The starting design was a 75-residue helical minibinder set against a DUF2203 domain-containing protein from a Gemmatimonadota bacterium. All structures and outcomes here were computed, with nothing measured.

Target: MRSSSPPTRSRRGRKQTSSGVYSASGVYPGNRHRPGVNRDSVPRKYFTLAEANRTLPLVKRIVADLVSLHPQWRDLVARYEVVAAGARPDWGESTEQLALRARIEDVARQISDYLLELEQIGCVFKGFEEGLVDFYGKLDGKEMFWCWKAGEERIEHWHELEAGYAGRQPIPVTVGGQG

Starting binder: MSSSSSSLISLALIFLLMAKGSGGGPELARLLRKFLARVRDADEEEDEEDYREVMKDARKLLREFMDAFDRYYSR

Predicted complex (target, then binder):
């Protein structure tokens, strides 16, 4: 378990606007829309707690769709496996195989598009089962995650980069009051 | 040669796009390459029983890809 003593920042209002130099324009000016390409060539977006909470309504919609699509994707592939196991090598795809493949392609494309959208926002999706999303932030000059789980109204937890969801801690009232 | 093989190749290409978007990197790509190699092996099989065995292996690799994809996103 990593240390949980986040800094007490007198908070501030929106004096941190200069720290958002990359929040909008620096993320996607042309070549960073290549998902799966070298991550070191794309600047990471860091959020204040307030920025992350302002982004959350959009993230909530995307995550709701991801959490809904994921079991559909797995179920469709499992059904396809059963149908394909009965197929003969000399025969073309059955009508059922064609229909299942088309549905799998559609669901997989939607999942991929939503994951790309989260990447473009600059947050990190961390689990279909619970709908977890991490936002990069800084506390006392150290990188960390503001942590949100589907169903939570606001971002109220954080954790160190390596601690994961299991190591998340409540955000101190002094920081959370800026939210 | 076989439509079932072509169908699995199409699925693998879609899953490759998902792996690119995920940043899952070497593990997901390696599973997909193994999957595609087994599907190509199936296209060369003339014996029905051997074809079925190779295709069974290919479908197992597809499931392994899906499990690895989920693990990449699990915390």
């Amino acid at each position: 378990m990593r240390s949980s003593s986040p800094p007490t920042r007198s908070r501030r209002g929106r004096k941190q606007t200069s720290s958002g130099v990359y929040s909008a324009s620096g993320v996607y000016p042309g070549n960073r829309h290549r998902p799966g390409v070298n991550r070191d060539s794309v600047p990471r977006k860091y959020f204040t707690l307030a920025e992350a909470n302002r982004t959350l309504p959009l993230v909530k919609r995307i995550v709701a769709d991801l959490v809904s699509l994921h079991p559909q994707w797995r179920d469709l592939v499992a059904r396809y496996e059963v149908v394909a196991a009965g197929a003969r090598p000399d025969w073309g795809e059955s009508t059922e195989q064609l229909a299942l493949r088309a549905r799998i392609e559609d669901v997989a494309r939607q999942i991929s598009d939503y994951l790309l959208e989260l990447e473009q926002i600059g947050c990190v999706f961390k689990g279909f089962e619970e709908g977890l999303v991490d936002f990069y932030g800084k506390l006392d000059g150290k990188e960390m995650f503001w942590c949100w789980k589907a169903g939570e109204e606001r971002i109220e937890h954080w954790h160190e980069l390596e601690a994961g969801y299991a190591g998340r801690q409540p955000i101190p009232v002094t920081v959370g009051g800026q939210g | 040669m076989s439509s079932s093989s072509s169908s699995l190749i199409s699925l693998a290409l879609i899953f490759l796009l998902m792996a690119k978007g995920s940043g899952g990197g070497p593990e997901l790509a390696r599973l997909l390459r193994k999957f595609l190699a087994r599907v190509r092996d199936a296209d060369e099989e003339e014996d029905e029983e051997d074809y079925r065995e190779v295709m069974k292996d290919a479908r197992k690799l597809l499931r392994e890809f899906m499990d690895a994809f989920d693990r990449y996103y699990s915390r």

The binder lay on the target through its first and third helices. Leu11, Phe15 and Met18 covered a hydrophobic surface formed by target Trp73, Tyr80, Ile104, Ala108 and Ile111. On the third helix, Met66 and Phe69 also met target Trp73, while Glu48, Arg63, Asp67 and Asp70 made salt bridges.

Ser4Gln+Ser7Ala+Pro26Asp greatly outperformed the start in silico. On the first helix, where Ser4 had lacked a lasting partner, Gln4 rested on target Ala87 and hydrogen-bonded to target Gln97 and the Gly92 backbone, plausibly through its longer reach. Ala7 gave up hydrogen bonds to target Tyr80, Glu93 and Arg101 but packed against the latter two. Position 26 stayed off the interface. No substitution could be credited alone, and all three entered the running best.

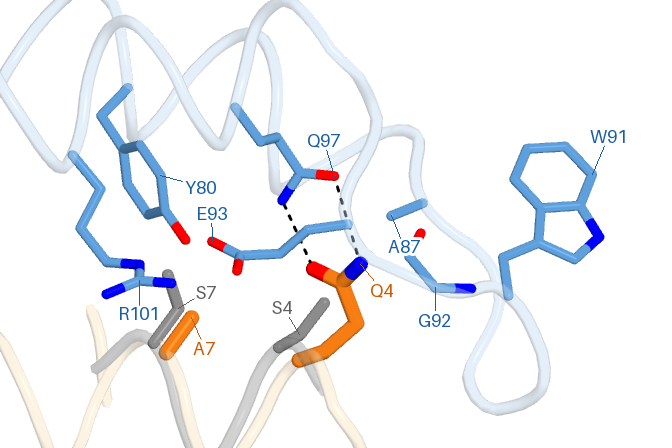
Ser4Gln and Ser7Ala near target Gly92, Glu93, Gln97 and Arg101, with old side chains gray, new ones orange and target residues blue. In every panel, a dashed line is a polar contact in that particular model; the text follows the consensus of the predictions, so the two can differ.

With Glu48Lys+Arg52Ala+Phe69Tyr, the modelled interface deteriorated sharply, and the binder could not be placed reliably. Glu48 had paired with target Arg88, which lysine would probably repel. Arg52 had hydrogen-bonded to the target backbone at Ala85 and Ala87, and Phe69 had lain against target Trp73 and Phe128, where a hydroxyl might fit poorly.

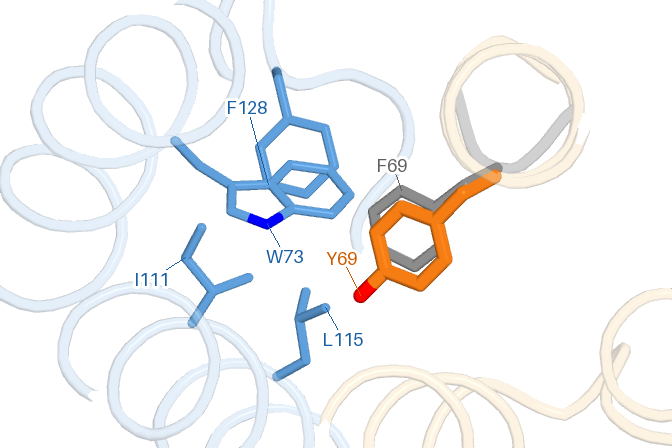
Phe69Tyr among target Trp73, Ile111, Leu115 and Phe128.

Ser10Asp+Arg52His+Asp67Gly was expected to hurt considerably. Asp10 turned a glancing contact with target Arg101 into a salt bridge, but His52 lost the hydrogen bonds to the target backbone and Gly67 lost the bridge to target Arg74. The new pair apparently could not cover those losses, and glycine may also have loosened the third helix.

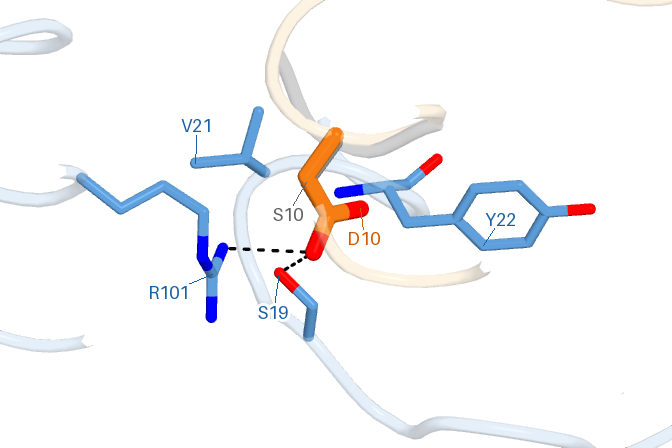
Ser10Asp near target Arg101, with the old binder laid onto the new pose.

Leu11Ile+Met18Glu+Met66Gly badly underperformed the running best in silico, giving no dependable pose. Leu11 had contacted target Tyr80, Arg101 and Ile104, and both methionines had touched target Trp73. Charging one methionine site and emptying the other probably disrupted the hydrophobic center.

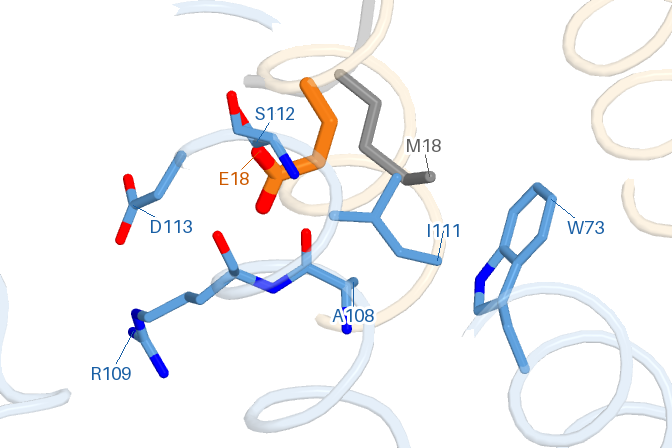
Met18Glu overlaid on the earlier pose, near target Trp73, Ala108 and Ile111.

The modelled interface deteriorated with Gln4Glu+Arg63Tyr. Glu4 kept none of the glutamine's contacts, perhaps because a carboxylate cannot donate hydrogen bonds as an amide does. Tyr63 only grazed target Glu81, the arginine's former salt-bridge partner. Binder Arg59 took over that bridge, but Glu48 lost its own to target Arg88.

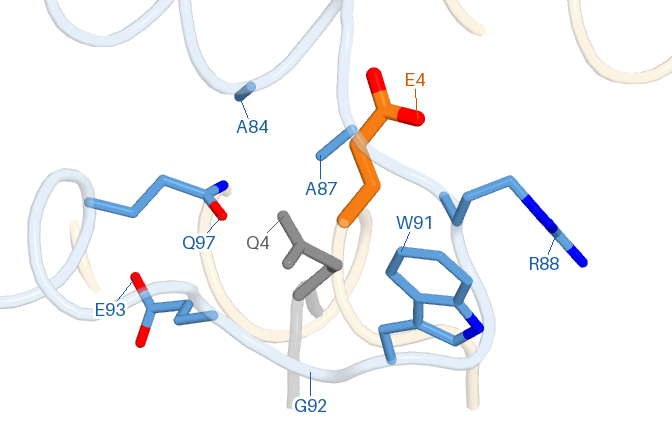
Gln4Glu beside target Ala87, Gly92 and Gln97.

Ile14Met+Phe15Gln underperformed by a wide margin in silico. Met14 kept the contact with target Glu105 and added Arg109, whereas Gln15 held target Trp73 but lost Ile104 and Ala108. A polar amide replacing a ring on this hydrophobic patch seemed the likelier cause, though it was not tested alone.

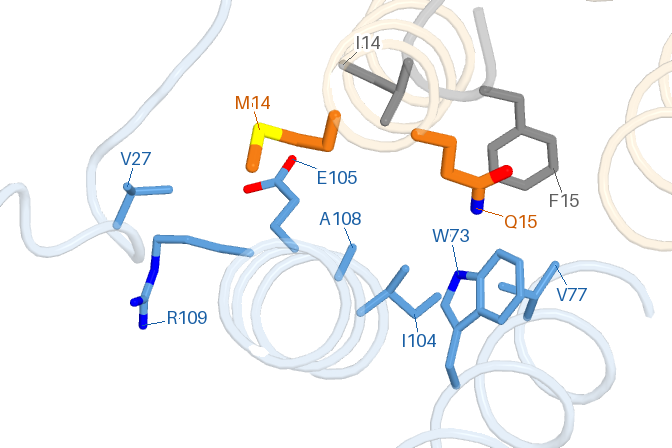
Ile14Met and Phe15Gln with target Trp73, Ile104, Glu105, Ala108 and Arg109.

With Arg40Tyr+Asp70Thr, the modelled interface improved. Binder Thr70 retained the packing and hydrogen bond with target His70, and exchanged the salt bridge to target Arg74 for a hydrogen bond. Elsewhere, Ser3 gained contact with target Gly92, and Phe69 with target Ile111. A small neutral polar residue thus seemed adequate at position 70. Position 40, on the second helix, had no persistent target contact before or after, though an indirect contribution remained possible. Both substitutions joined the running best.

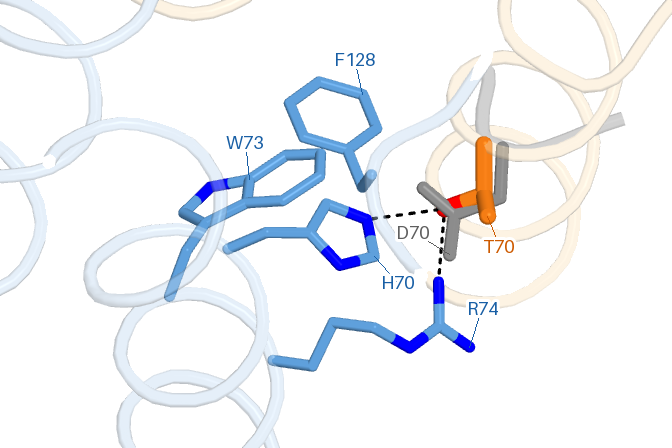
Binder Asp70Thr beside target His70, Trp73 and Arg74.

Gly21Ala+Arg33Glu left the modelled interface about level and was not kept. Gly21 had only brushed target Glu119, while Ala21 settled against target Ser112 and Leu116. Position 33 remained uninvolved. The gain may have been offset as Arg59 slipped from target Glu81 and Phe69 from target Ile111.

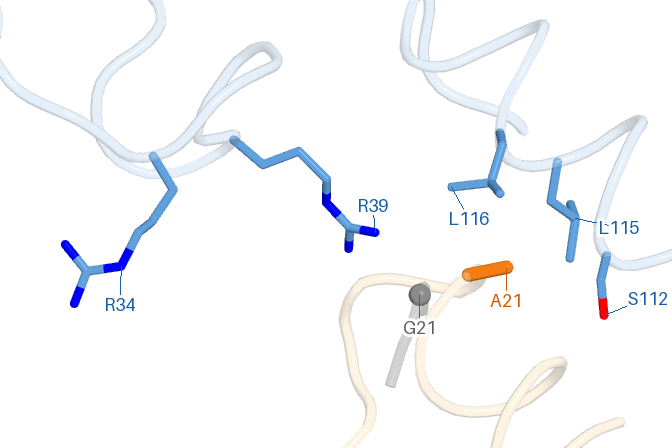
Gly21Ala near target Ser112, Leu115 and Leu116.

Arg63Asn+Thr70Asn was expected to hurt greatly, and the binder's placement became uncertain. Asparagine could not reproduce the Arg63 salt bridge to target Glu81, and it may have matched target His70 and Arg74 less well than threonine had. The two effects could not be separated.

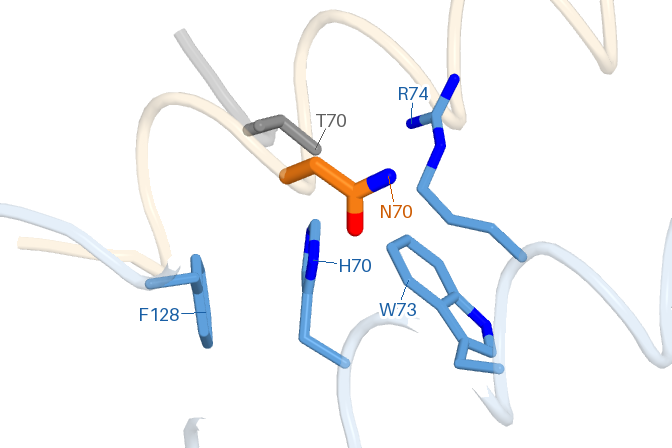
Binder Thr70Asn on the earlier pose, beside target His70 and Arg74.

In silico, Leu8Glu+Gly21Glu+Leu62Phe underperformed severely, with no trustworthy pose. Leu8 and Gly21 had sat at the margins, near target Tyr80 and Glu119 respectively, and Leu62 had rested on target Val77. Repulsion from target Glu119 or crowding by the larger ring were possible explanations.

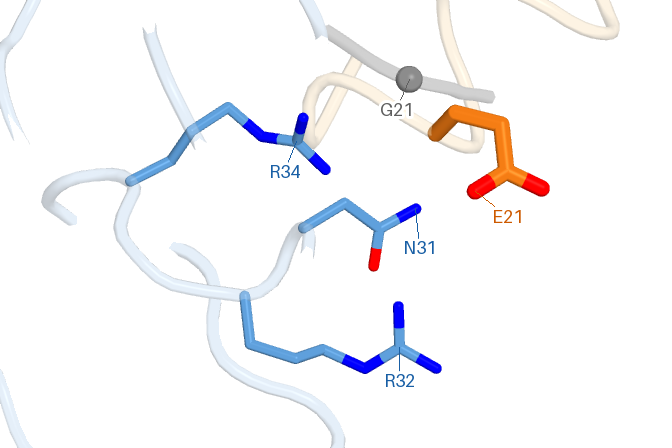
Gly21Glu on the earlier pose, near target Asn31, Arg32 and Arg34.

Phe15Tyr+Phe65Val made the modelled interface deteriorate markedly, and the binder shifted. Tyr15 hydrogen-bonded to target Trp73 and still lay against it, but lost target Val77, Ile104 and Ala108. Val65 no longer reached target Trp73. The added hydroxyl may have drawn the ring out of its nonpolar seat.

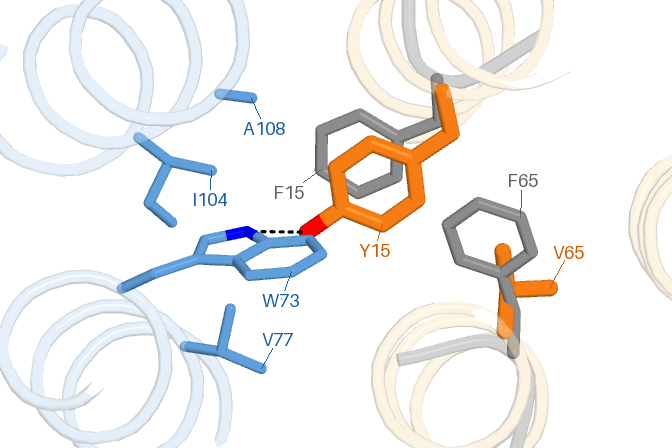
Phe15Tyr and Phe65Val around target Trp73, Val77 and Ile104, with the old binder laid onto the new pose.

Ala7Asp+Phe15Leu+Arg75Gln fell far short in silico and yielded no reliable arrangement. Ala7 had touched target Glu93, an unfavorable neighbor for aspartate, and leucine may have underfilled the Phe15 site between target Trp73 and Ile104. The terminal Arg75 had only skimmed target Lys126.

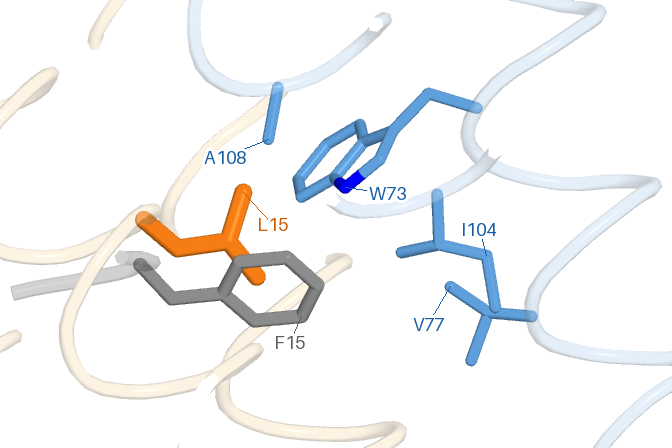
Phe15Leu on the earlier pose, among target Trp73, Val77, Ile104 and Ala108.

For Leu11Gly+Arg52Tyr, the modelled interface deteriorated steeply, leaving the pose unresolved. Glycine removed the side chain that had fitted among target Tyr80, Arg101, Ile104 and Glu105. Tyrosine probably could not copy the arginine's hydrogen bonds to the target backbone at Ala85 and Ala87.

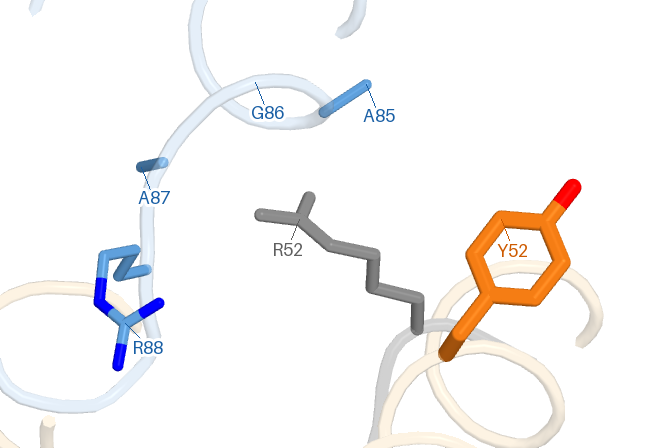
Arg52Tyr on the earlier pose, beside target Ala85, Ala87 and Arg88.

Ser3Asp+Gln4Arg+Arg75Tyr was expected to hurt substantially, and no convincing pose emerged. Ser3 and Gln4 had both met the target loop at Gly92, which may not have accommodated larger, charged replacements. Arg75 had little contact to lose.

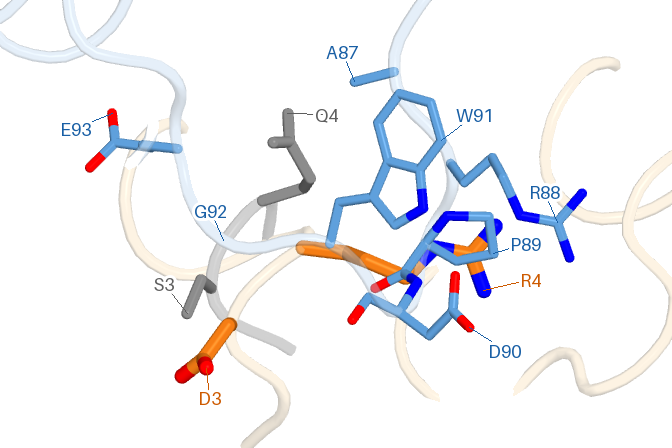
Ser3Asp and Gln4Arg on the earlier pose, along the target loop from Ala87 to Glu93.

Gly24Ser+Met66Glu strongly underperformed in silico. Position 24 stayed out of steady contact. Glu66 still touched target Trp73 and Arg74 and formed a salt bridge with the latter, but lost target Val77 and the backbone hydrogen bond to Arg74. Binder Arg52 also released target Ala87. An ion pair seemed poor compensation for putting charge into a hydrophobic site.

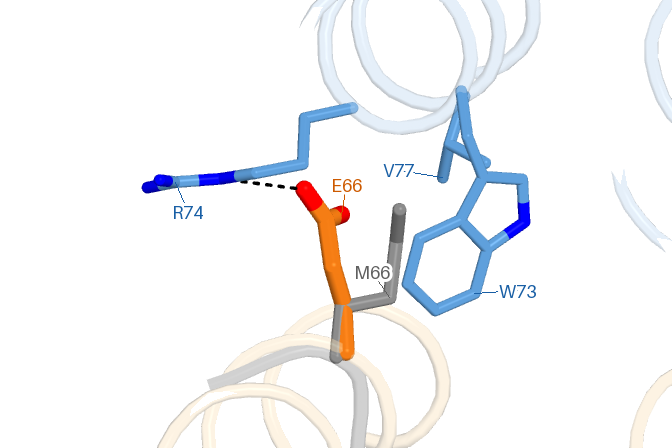
Met66Glu with target Trp73, Arg74 and Val77.

The modelled interface deteriorated heavily with Leu11Glu+Glu48Phe+Asp67Tyr, and the binder found no well-defined position. This mutant put a charge where leucine had met target Tyr80 and Ile104, and removed the acids that had paired with target Arg88 and Arg74. Any of these could have contributed.

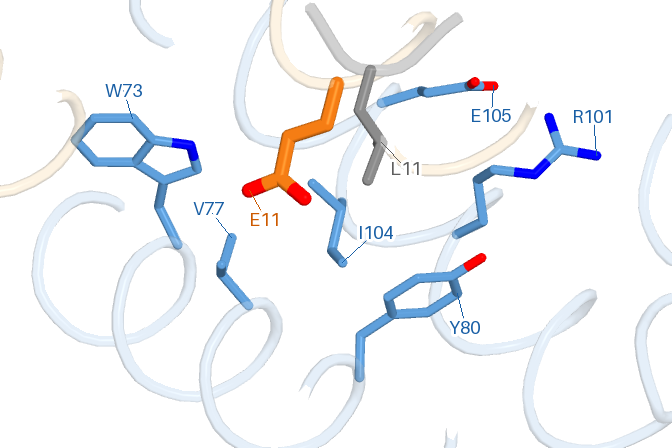
Leu11Glu on the earlier pose, among target Tyr80, Arg101, Ile104 and Glu105.

Gln4Ala+Arg75Ile was expected to hurt a great deal, and its pose was unreliable. Alanine lacked the amide that had bonded to target Gly92 and Gln97. Since Arg75 had hardly met target Lys126, position 4 seemed the likelier cause, although a role for the terminal arginine was not excluded.

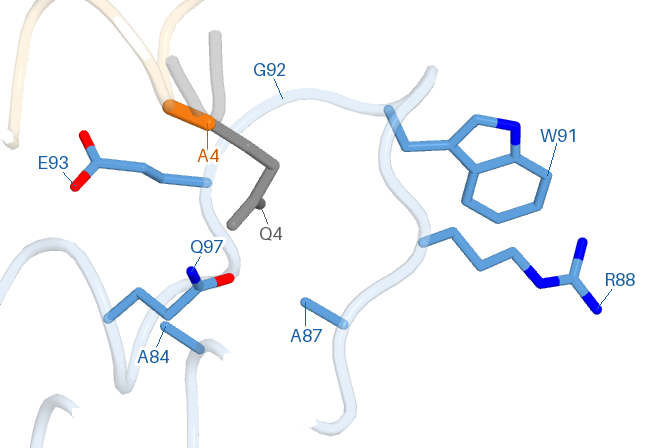
Gln4Ala on the earlier pose, near target Ala87, Gly92 and Gln97.

Leu11Phe+Leu17Met+Arg59Glu underperformed drastically in silico, with no credible placement. Phenylalanine may have been too bulky between target Tyr80 and Ile104, and Glu59 brought negative charge where arginine had lain on target Glu81 and Ala85. Leu17 had been peripheral, close to target Arg109 and Ser112.

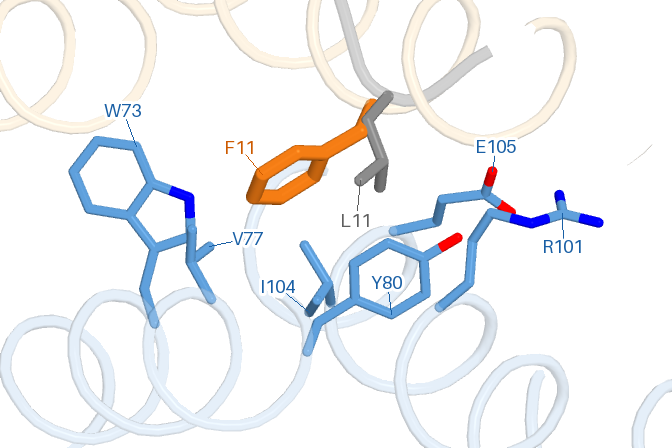
Leu11Phe on the earlier pose, near target Tyr80, Arg101 and Ile104.

The overall best carried Ser4Gln+Ser7Ala+Pro26Asp+Arg40Tyr+Asp70Thr. It far outperformed the start in silico, and its interface was predicted with confidence.

Final binder: MSSQSSALISLALIFLLMAKGSGGGDELARLLRKFLARVYDADEEEDEEDYREVMKDARKLLREFMDAFTRYYSR

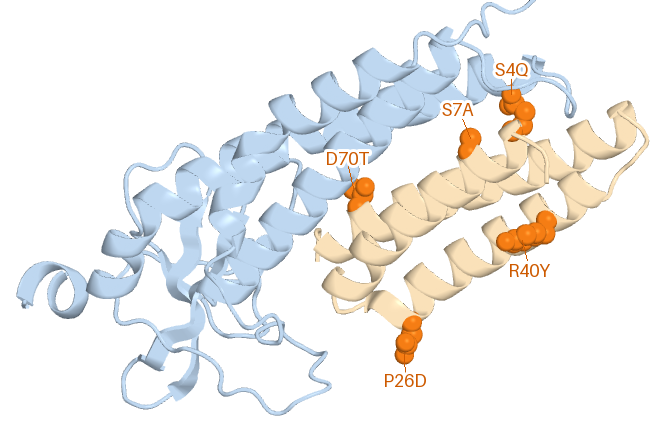
The final complex, with the target pale blue, the binder pale orange and side chains that differ from the start as orange spheres.

The predictions favored a hydrophobic center of binder Leu11, Phe15, Met18, Phe65, Met66 and Phe69, spread over target Trp73, Val77, Tyr80, Ile104 and Ile111. Near the start of the first helix, they favored a hydrogen-bonding glutamine at position 4 together with a small alanine at 7. Along the third helix, the preferred pattern was an acid at 48 for target Arg88, arginine at 52 for the target backbone, arginines at 59 and 63 by target Glu81, an acid at 67 for target Arg74, and threonine at 70 for target His70 and Arg74.

They disfavored polar groups, charges or size changes in the hydrophobic center, replacement of Gln4, and like charges facing each other. New salt bridges did not rescue mutants that lost established contacts. Because every mutant combined substitutions, these preferences for individual positions remained inferences.